A phenylalanine on a loop of the target, a thioredoxin family protein from Bacteroidota, lies at the centre of the site this nanobody is modelled to cover. All structures and binding outcomes described here come from computation rather than measurement.

Target sequence: MTPEELDQKIKNTQGILVYFKNDFCAPCKALRPKVSDLMETAFPQMEMVVVDTVTHPELAGKYNVFGNPTILVFFEGREYIRKSKYISMPEMQGEVERLYNMVFEA

Starting nanobody: EVQLVESGGRLVRTGGSLRLSCAASGSISGIVLFGWFRQAPGKEREVVALIPGSSGKAWHADFVKGRFTISRDNAKNTVYLQMNSLKPEDTAVYYCAANDSELGKDYWGQGTQVTVSS

In silico complex, binder last:
């Protein structure tokens, strides 16, 4: 996926979570299945995209991402949530849920 | 633990060139990504260039493409930013950064000031 393709996907999707990781990152490996499960069970109208920052530094660079893991959440093409490294699942879930309800249940 | 020390920032004229250095020391074997960032007064810090810690392609932001080049000297554990065709808009504090994969931890240098006069 090119930077232009990701940008277009973000702009054309009402709710999308972008998960930045690398294959050597133990916190990334531990967190990813929890995020995937949350998106499937609590936020089924949102999409999730996974990006490797080492093999695709151009994607990390475009979104000003350096730390892993980093989660970006966009609604209607705008970034509302940016969390890095020590990500609290309950905190993230609460923040996403508020915005999700405003976009999909309003 | 990793320590990063930037050097080489100074005053240069528009159209000039400058080379920044970032000396890395400590437990550097786990670093997967190095970066140069910059922050101008009143602006958010932004990524300038990235280079993988071992092998892989470097990346440069569009606003510096063709003018700046990130590189690495493995023997000296030093990352460089060659800056050519400098513009007043390039005036900022430049920071070196490193990402340690196993700890998920970022390291930042103290910054080096680059000032480009018209």
């Amino acid at each position: 996926m090119t930077p232009e393709e990701l940008d277009q996907k973000i702009k054309n999707t009402q709710g999308i979570l972008v998960y930045f990781k690398n294959d050597f990152c133990a916190p990334c490996k531990a967190l990813r299945p929890k995020v995937s499960d949350l998106m499937e069970t609590a936020f089924p109208q949102m999409e999730m995209v996974v990006v490797d920052t080492v093999t695709h530094p151009e994607l990390a660079g475009k979104y000003n991402v350096f730390g892993n893991p980093t989660i970006l959440v966009f609604f209607e093409g705008r970034e509302y949530i940016r969390k890095s490294k020590y990500i609290s699942m309950p905190e993230m879930q609460g923040e996403v849920e508020r915005l999700y309800n405003m976009v999909f249940e309003a | 633990e990793v320590q990063l020390v930037e050097s080489g920032g100074r005053l240069v004229r528009t159209g000039g060139s400058l080379r920044l250095s970032c000396a890395a020391s400590g437990s550097i074997s786990g670093i997967v990504l190095f970066g140069w960032f910059r922050q101008a007064p009143g602006k958010e810090r932004e990524v300038v260039a990235l280079i993988p810690g071992s092998s892989g392609k470097a990346w440069h932001a569009d606003f510096v493409k063709g003018r700046f080049t990130i590189s690495r000297d493995n023997a000296k554990n030093t990352v460089y930013l060659q800056m050519n065709s400098l513009k007043p808009e390039d005036t900022a504090v430049y920071y070196c950064a490193a990402n340690d994969s196993e700890l998920g931890k970022d390291y930042w240098g103290q910054g080096t000031q680059v000032t480009v006069s018209s």

Numbering runs sequentially along each chain and follows no antibody scheme. The central phenylalanine, target Phe66, is surrounded by binder Leu33, Phe37, Leu50, Ala97, Asn99 and Asp106, drawn from the framework and all three binding loops (CDRs). Each variant is compared with the baseline, the best design up to that point.

## Variant 1: G35E

Binder Gly35, in CDR1, only grazes target Phe66. With G35E, the binder is expected to bind far less tightly, and the baseline stands. No reliable bound structure emerges. Probably there is little room beside the ring for a long, charged side chain.

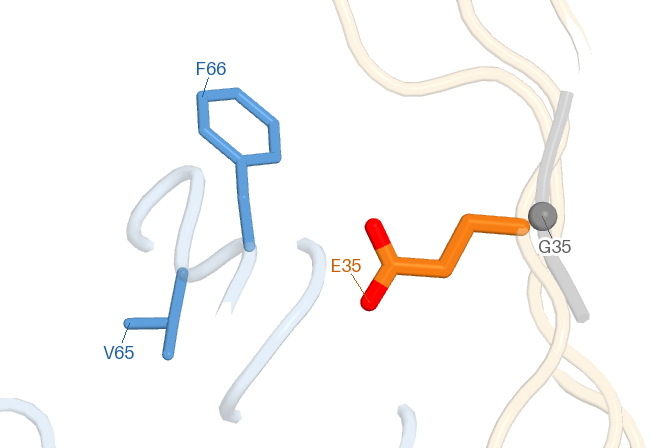
G35E is shown with target Val65 and Phe66, the old side chain in gray, the new one in orange and target residues in blue. These views use one predicted model apiece and draw its polar contacts as dashes; the text goes by what most predictions agree on, which may be fewer bonds.

## Variant 2: E102L

Binder Glu102, in CDR3, lightly brushes target Phe24, Ala26 and Pro27. The E102L variant shows essentially unchanged predicted binding and is not kept. Leucine makes the same faint contacts, suggesting that neither charge nor hydrophobicity matters much here.

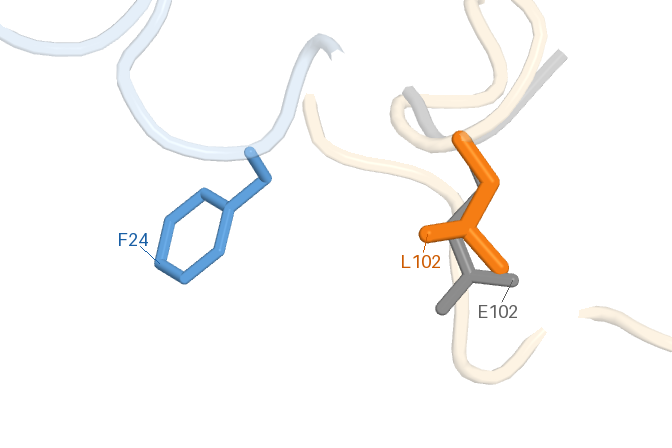
E102L is shown beside target Phe24.

## Variant 3: E102P

The same peripheral glutamate now becomes proline. Variant E102P is modelled as an improved binder and becomes the baseline. Proline itself scarcely meets the target, but binder Asn99 gains a hydrogen bond to the target's Phe66 backbone, and binder Ser101 bonds to target Asn22. Because proline restricts backbone rotation, it may hold CDR3 in a shape that positions these neighbours.

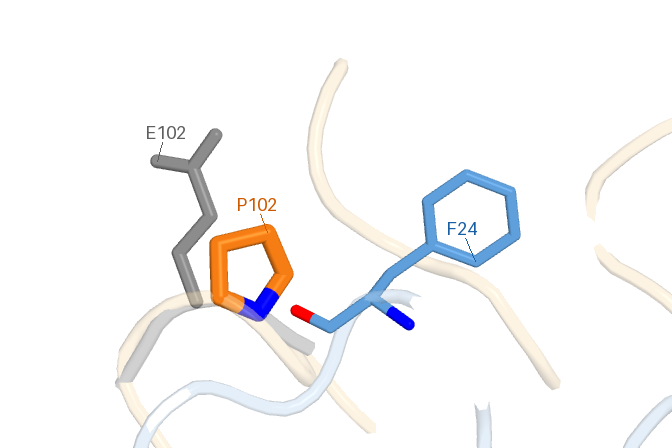
E102P is shown beside target Phe24.

## Variant 4: G104V

Binder Gly104, in CDR3, lies just within reach of target Pro27, Asn68 and Lys85. The computed verdict on G104V is a roughly equivalent binder, so glycine stays. Valine rests against target Pro27, Lys85 and Tyr86, and binder Pro102 settles onto target Phe24. The contacts do not explain why this added packing brings no clear gain.

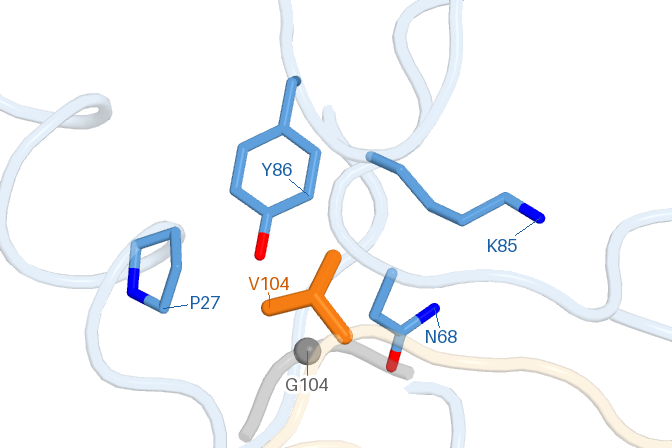
G104V appears with target Pro27, Asn68, Lys85 and Tyr86.

## Variant 5: D106Y

Binder Asp106, in CDR3, lies against target Phe66 and forms a salt bridge with target Lys85. With D106Y, the binder is expected to bind less tightly, and aspartate is retained. Tyrosine contacts target Phe66, Gly67 and Lys85 but forms no ion pair. Its large, rigid ring may fit this spot awkwardly.

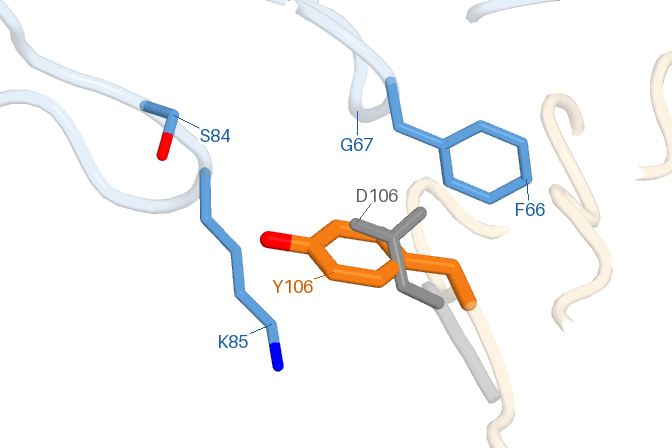
D106Y appears with target Phe66, Gly67, Ser84 and Lys85.

## Variant 6: P52L, A97K and D106N

Binder Pro52, in CDR2, skims target Val54, while binder Ala97 and Asp106, in CDR3, flank target Phe66. The variant combining P52L, A97K and D106N shows far poorer predicted binding and is set aside. It cannot be placed on the target with confidence. A lysine crowded against the ring is a plausible cause, but the three effects cannot be separated.

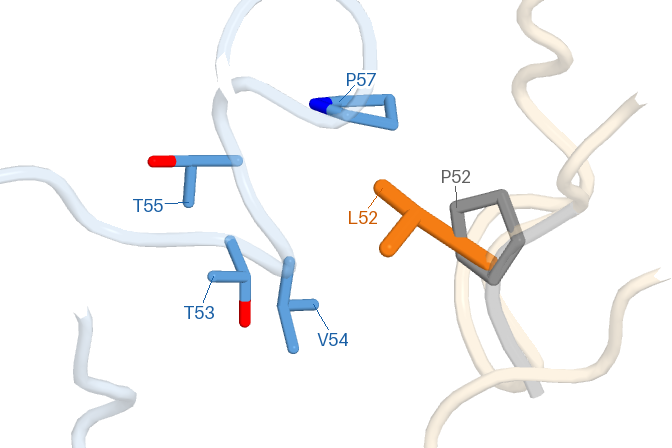
P52L, with the variant laid onto the earlier design's pose, is shown near target Thr53, Val54, Thr55 and Pro57.

## Variant 7: L33D

Binder Leu33, in CDR1, makes a nonpolar contact with target Phe66. Variant L33D is modelled as a compromised binder and is dropped. Aspartate still meets the ring, but binder Val32 and Leu50 lose their packing with target Val54 and Pro57, respectively, and binder Arg45 loses its backbone hydrogen bond to target Asn64. Stripping water from a carboxylate is costly, which may unsettle the whole patch.

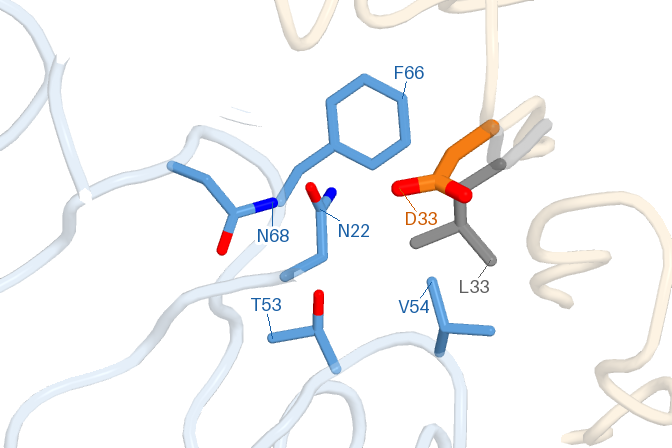
L33D is drawn with target Asn22, Thr53, Val54, Phe66 and Asn68.

## Variant 8: L50N

Binder Leu50, in CDR2, spans target Pro57 and Phe66. The computed verdict on L50N is a severely impaired binder, so leucine remains. Asparagine leaves Phe66 and only brushes target Pro57 and Gly61. Since the side chains are similar in size, the loss of hydrophobic character is the likely cause.

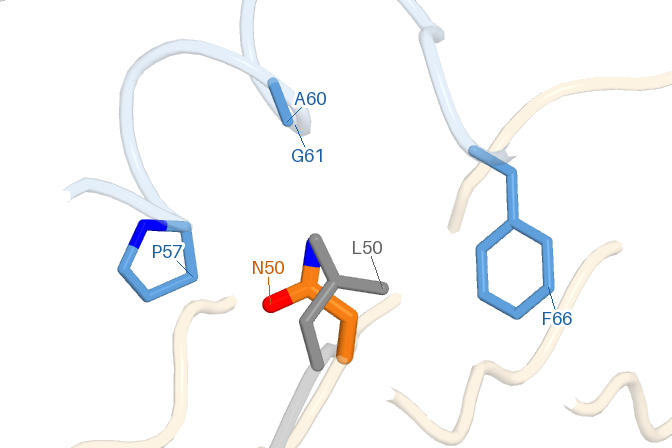
L50N is drawn with target Pro57, Ala60, Gly61 and Phe66.

## Variant 9: L33Y, F34L and A98V

Binder Leu33 presses on target Phe66, which binder Phe34 (CDR1) and Ala98 (CDR3) hardly reach. With L33Y, F34L and A98V, the binder is expected to bind far less tightly, and none is kept. Tyr33 contacts target Thr53 and Phe66 and hydrogen-bonds to target Asn68 and the Phe66 backbone, while Leu34 and Val98 remain marginal. These contacts do not account for the decline. The nanobody's own packing may suffer, though no single substitution can be blamed.

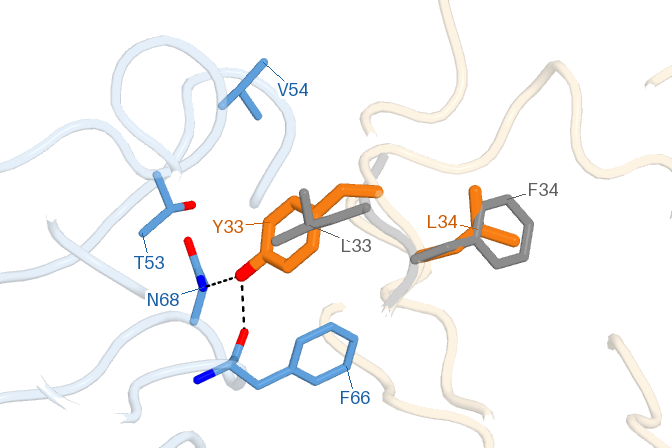
L33Y and F34L are shown with target Thr53, Val54, Phe66 and Asn68.

## Variant 10: L33M

Here binder Leu33, beside target Phe66, is the only residue replaced. The L33M variant shows better predicted binding and becomes the baseline, which already carries E102P. Methionine keeps the Phe66 contact, and binder Pro102 gains packing with target Phe24. An unbranched, flexible side chain probably adapts better to the ring while keeping its surroundings nonpolar.

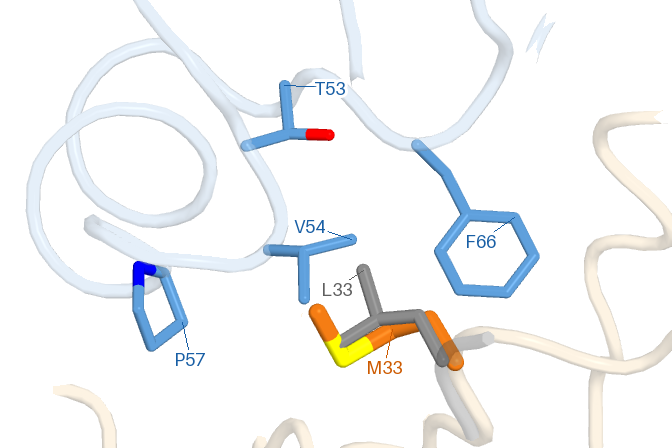
L33M is shown with target Thr53, Val54, Pro57 and Phe66.

## Variant 11: A97S

Binder Ala97 sits against target Phe66 at the base of CDR3. Variant A97S is modelled as a badly compromised binder, and alanine stays. Serine still touches the ring, but the backbone hydrogen bond between binder Arg45 and target Asn64 disappears. So large an effect from an added hydroxyl suggests a site that tolerates polarity poorly.

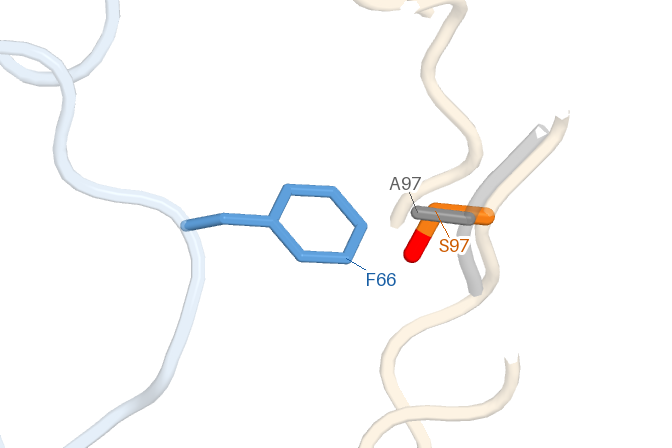
A97S appears beside target Phe66.

## Variant 12: V32A, L50I and N99L

Binder Val32, in CDR1, contacts target Phe24 and Val54, and binder Leu50 contacts target Pro57 and Phe66. Binder Asn99, in CDR3, both touches Phe66 and hydrogen-bonds to its backbone. The computed verdict on V32A, L50I and N99L together is a severely impaired binder, leaving the baseline unchanged. No dependable arrangement of the complex is found. Reduced bulk at 32, altered branching at 50 and loss of the amide at 99 could each contribute.

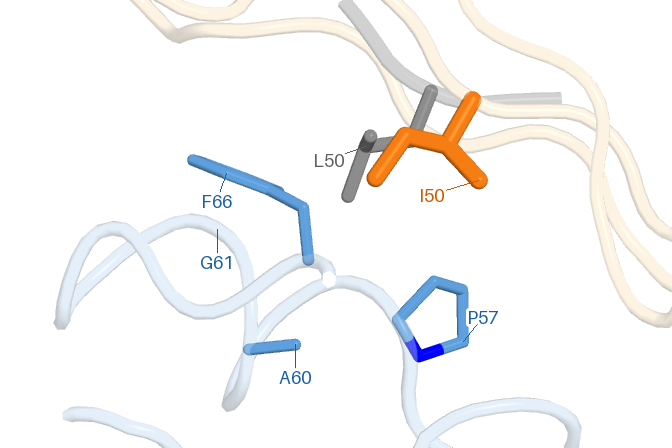
L50I appears with target Pro57, Ala60, Gly61 and Phe66.

## Variant 13: S101L

Binder Ser101, in CDR3, hydrogen-bonds to target Asn22 and nestles against target Phe24 and Cys25. With S101L, the binder is expected to bind far less tightly, so serine is retained. Leucine keeps only the Phe24 contact, and binder Pro102 loses its packing on that ring. A larger side chain without a hydroxyl probably displaces the loop as well as forfeiting the bond.

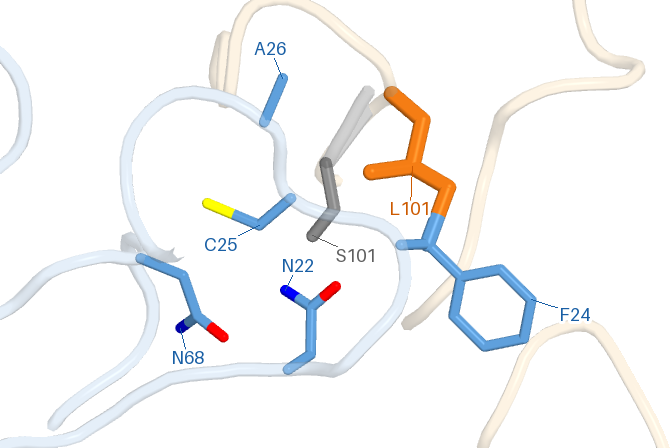
S101L is drawn with target Asn22, Phe24, Cys25, Ala26 and Asn68.

## Variant 14: S101R

The same serine, partner to target Asn22, now becomes arginine. The S101R variant shows poorer predicted binding and is not adopted. Arginine likewise keeps only target Phe24, while binder Pro102 and Asp106 lose their packing with target Phe24 and Phe66, respectively. Arginine can donate hydrogen bonds, so small size appears to matter as well as polarity.

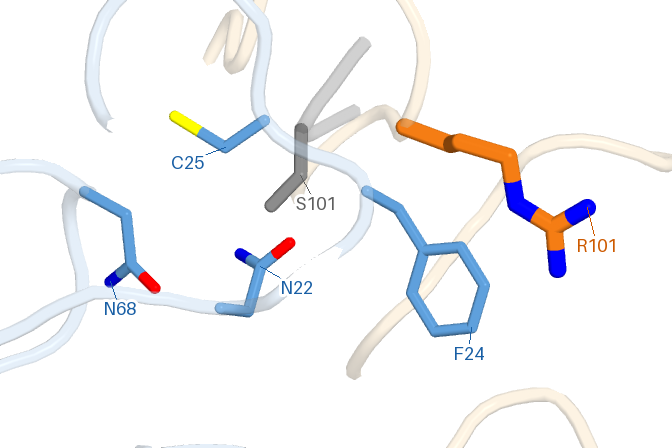
S101R is drawn with target Asn22, Phe24, Cys25 and Asn68.

## Variant 15: P52V, G104V and D106I

In this baseline, binder Pro52 and Gly104 make only glancing contact with target Val54 and Pro27, respectively, while binder Asp106 rests on target Phe66 and Lys85. The variant with P52V, G104V and D106I is modelled as an improved binder, and all three are carried forward.

Val52 engages target Val54 and Pro57, Val104 meets target Pro27, Lys85 and Tyr86, and Ile106 covers target Phe66 and Gly67. Binder Lys57 now touches target Pro57 and hydrogen-bonds to the target's Thr55 backbone, while binder Leu50 exchanges target Pro57 for Ala60. Binder Arg45 and Val47 lose their backbone hydrogen bonds to target Asn64. Broader nonpolar packing plausibly outweighs those losses, but the credit belongs to the set: G104V alone is about neutral on an earlier baseline.

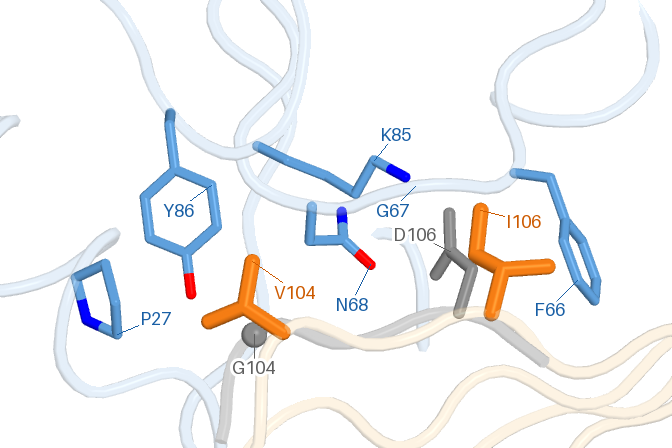
G104V and D106I are shown with target Pro27, Phe66, Gly67, Asn68, Lys85 and Tyr86.

## Variant 16: I106Y

Binder Ile106 lies across target Phe66 and Gly67. The computed verdict on I106Y is an impaired binder, so isoleucine stays. Tyrosine contacts target Gly67 and Lys85 and hydrogen-bonds to the backbone of target Asn68, but it leaves Phe66, and binder Asn99 loses its own bond to Asn68. As with D106Y, the ring seems too bulky for this position.

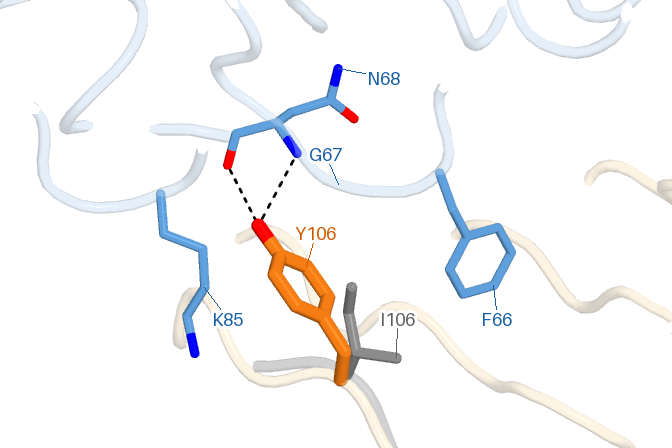
I106Y is shown with target Phe66, Gly67, Asn68 and Lys85.

## What the target favors

The best design overall is variant 15, carrying L33M, P52V, E102P, G104V and D106I. It is predicted to bind far better than the starting nanobody, and its interface is modelled with confidence.

Final sequence: EVQLVESGGRLVRTGGSLRLSCAASGSISGIVMFGWFRQAPGKEREVVALIVGSSGKAWHADFVKGRFTISRDNAKNTVYLQMNSLKPEDTAVYYCAANDSPLVKIYWGQGTQVTVSS

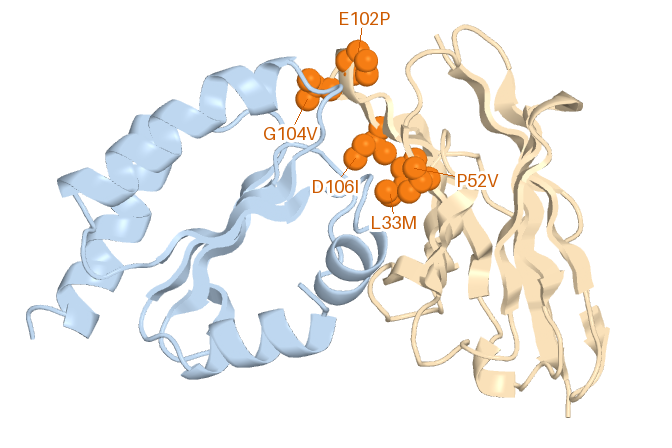
The whole final complex is shown with the target in pale blue, the binder in pale orange and side chains that differ from the start as orange spheres.

The predictions favor a largely nonpolar enclosure for target Phe66, built from flexible methionine at binder position 33, leucine at 50, small alanine at 97 and isoleucine at 106, alongside framework Phe37. Polar side chains suit places where they have partners: binder Asn99 bonds to target Asn68 and the Phe66 backbone, and compact binder Ser101 to target Asn22. Proline at binder position 102 appears to support that arrangement while touching target Phe24.

Around this centre, binder Val52 and Val104, favored in combination with Ile106, extend the packing to target Val54 and Pro57 and to target Pro27, Lys85 and Tyr86. Binder Trp59 and Lys57, neither varied here, engage the target helix at Pro57 and Glu58, with a salt bridge between the lysine and Glu58.

The predictions disfavor acidic residues at binder positions 33 and 35, polar replacements at 50 and 97, large side chains at 101 and tyrosine at 106. They reward side chains whose size and polarity match their surroundings more consistently than they reward extra contacts.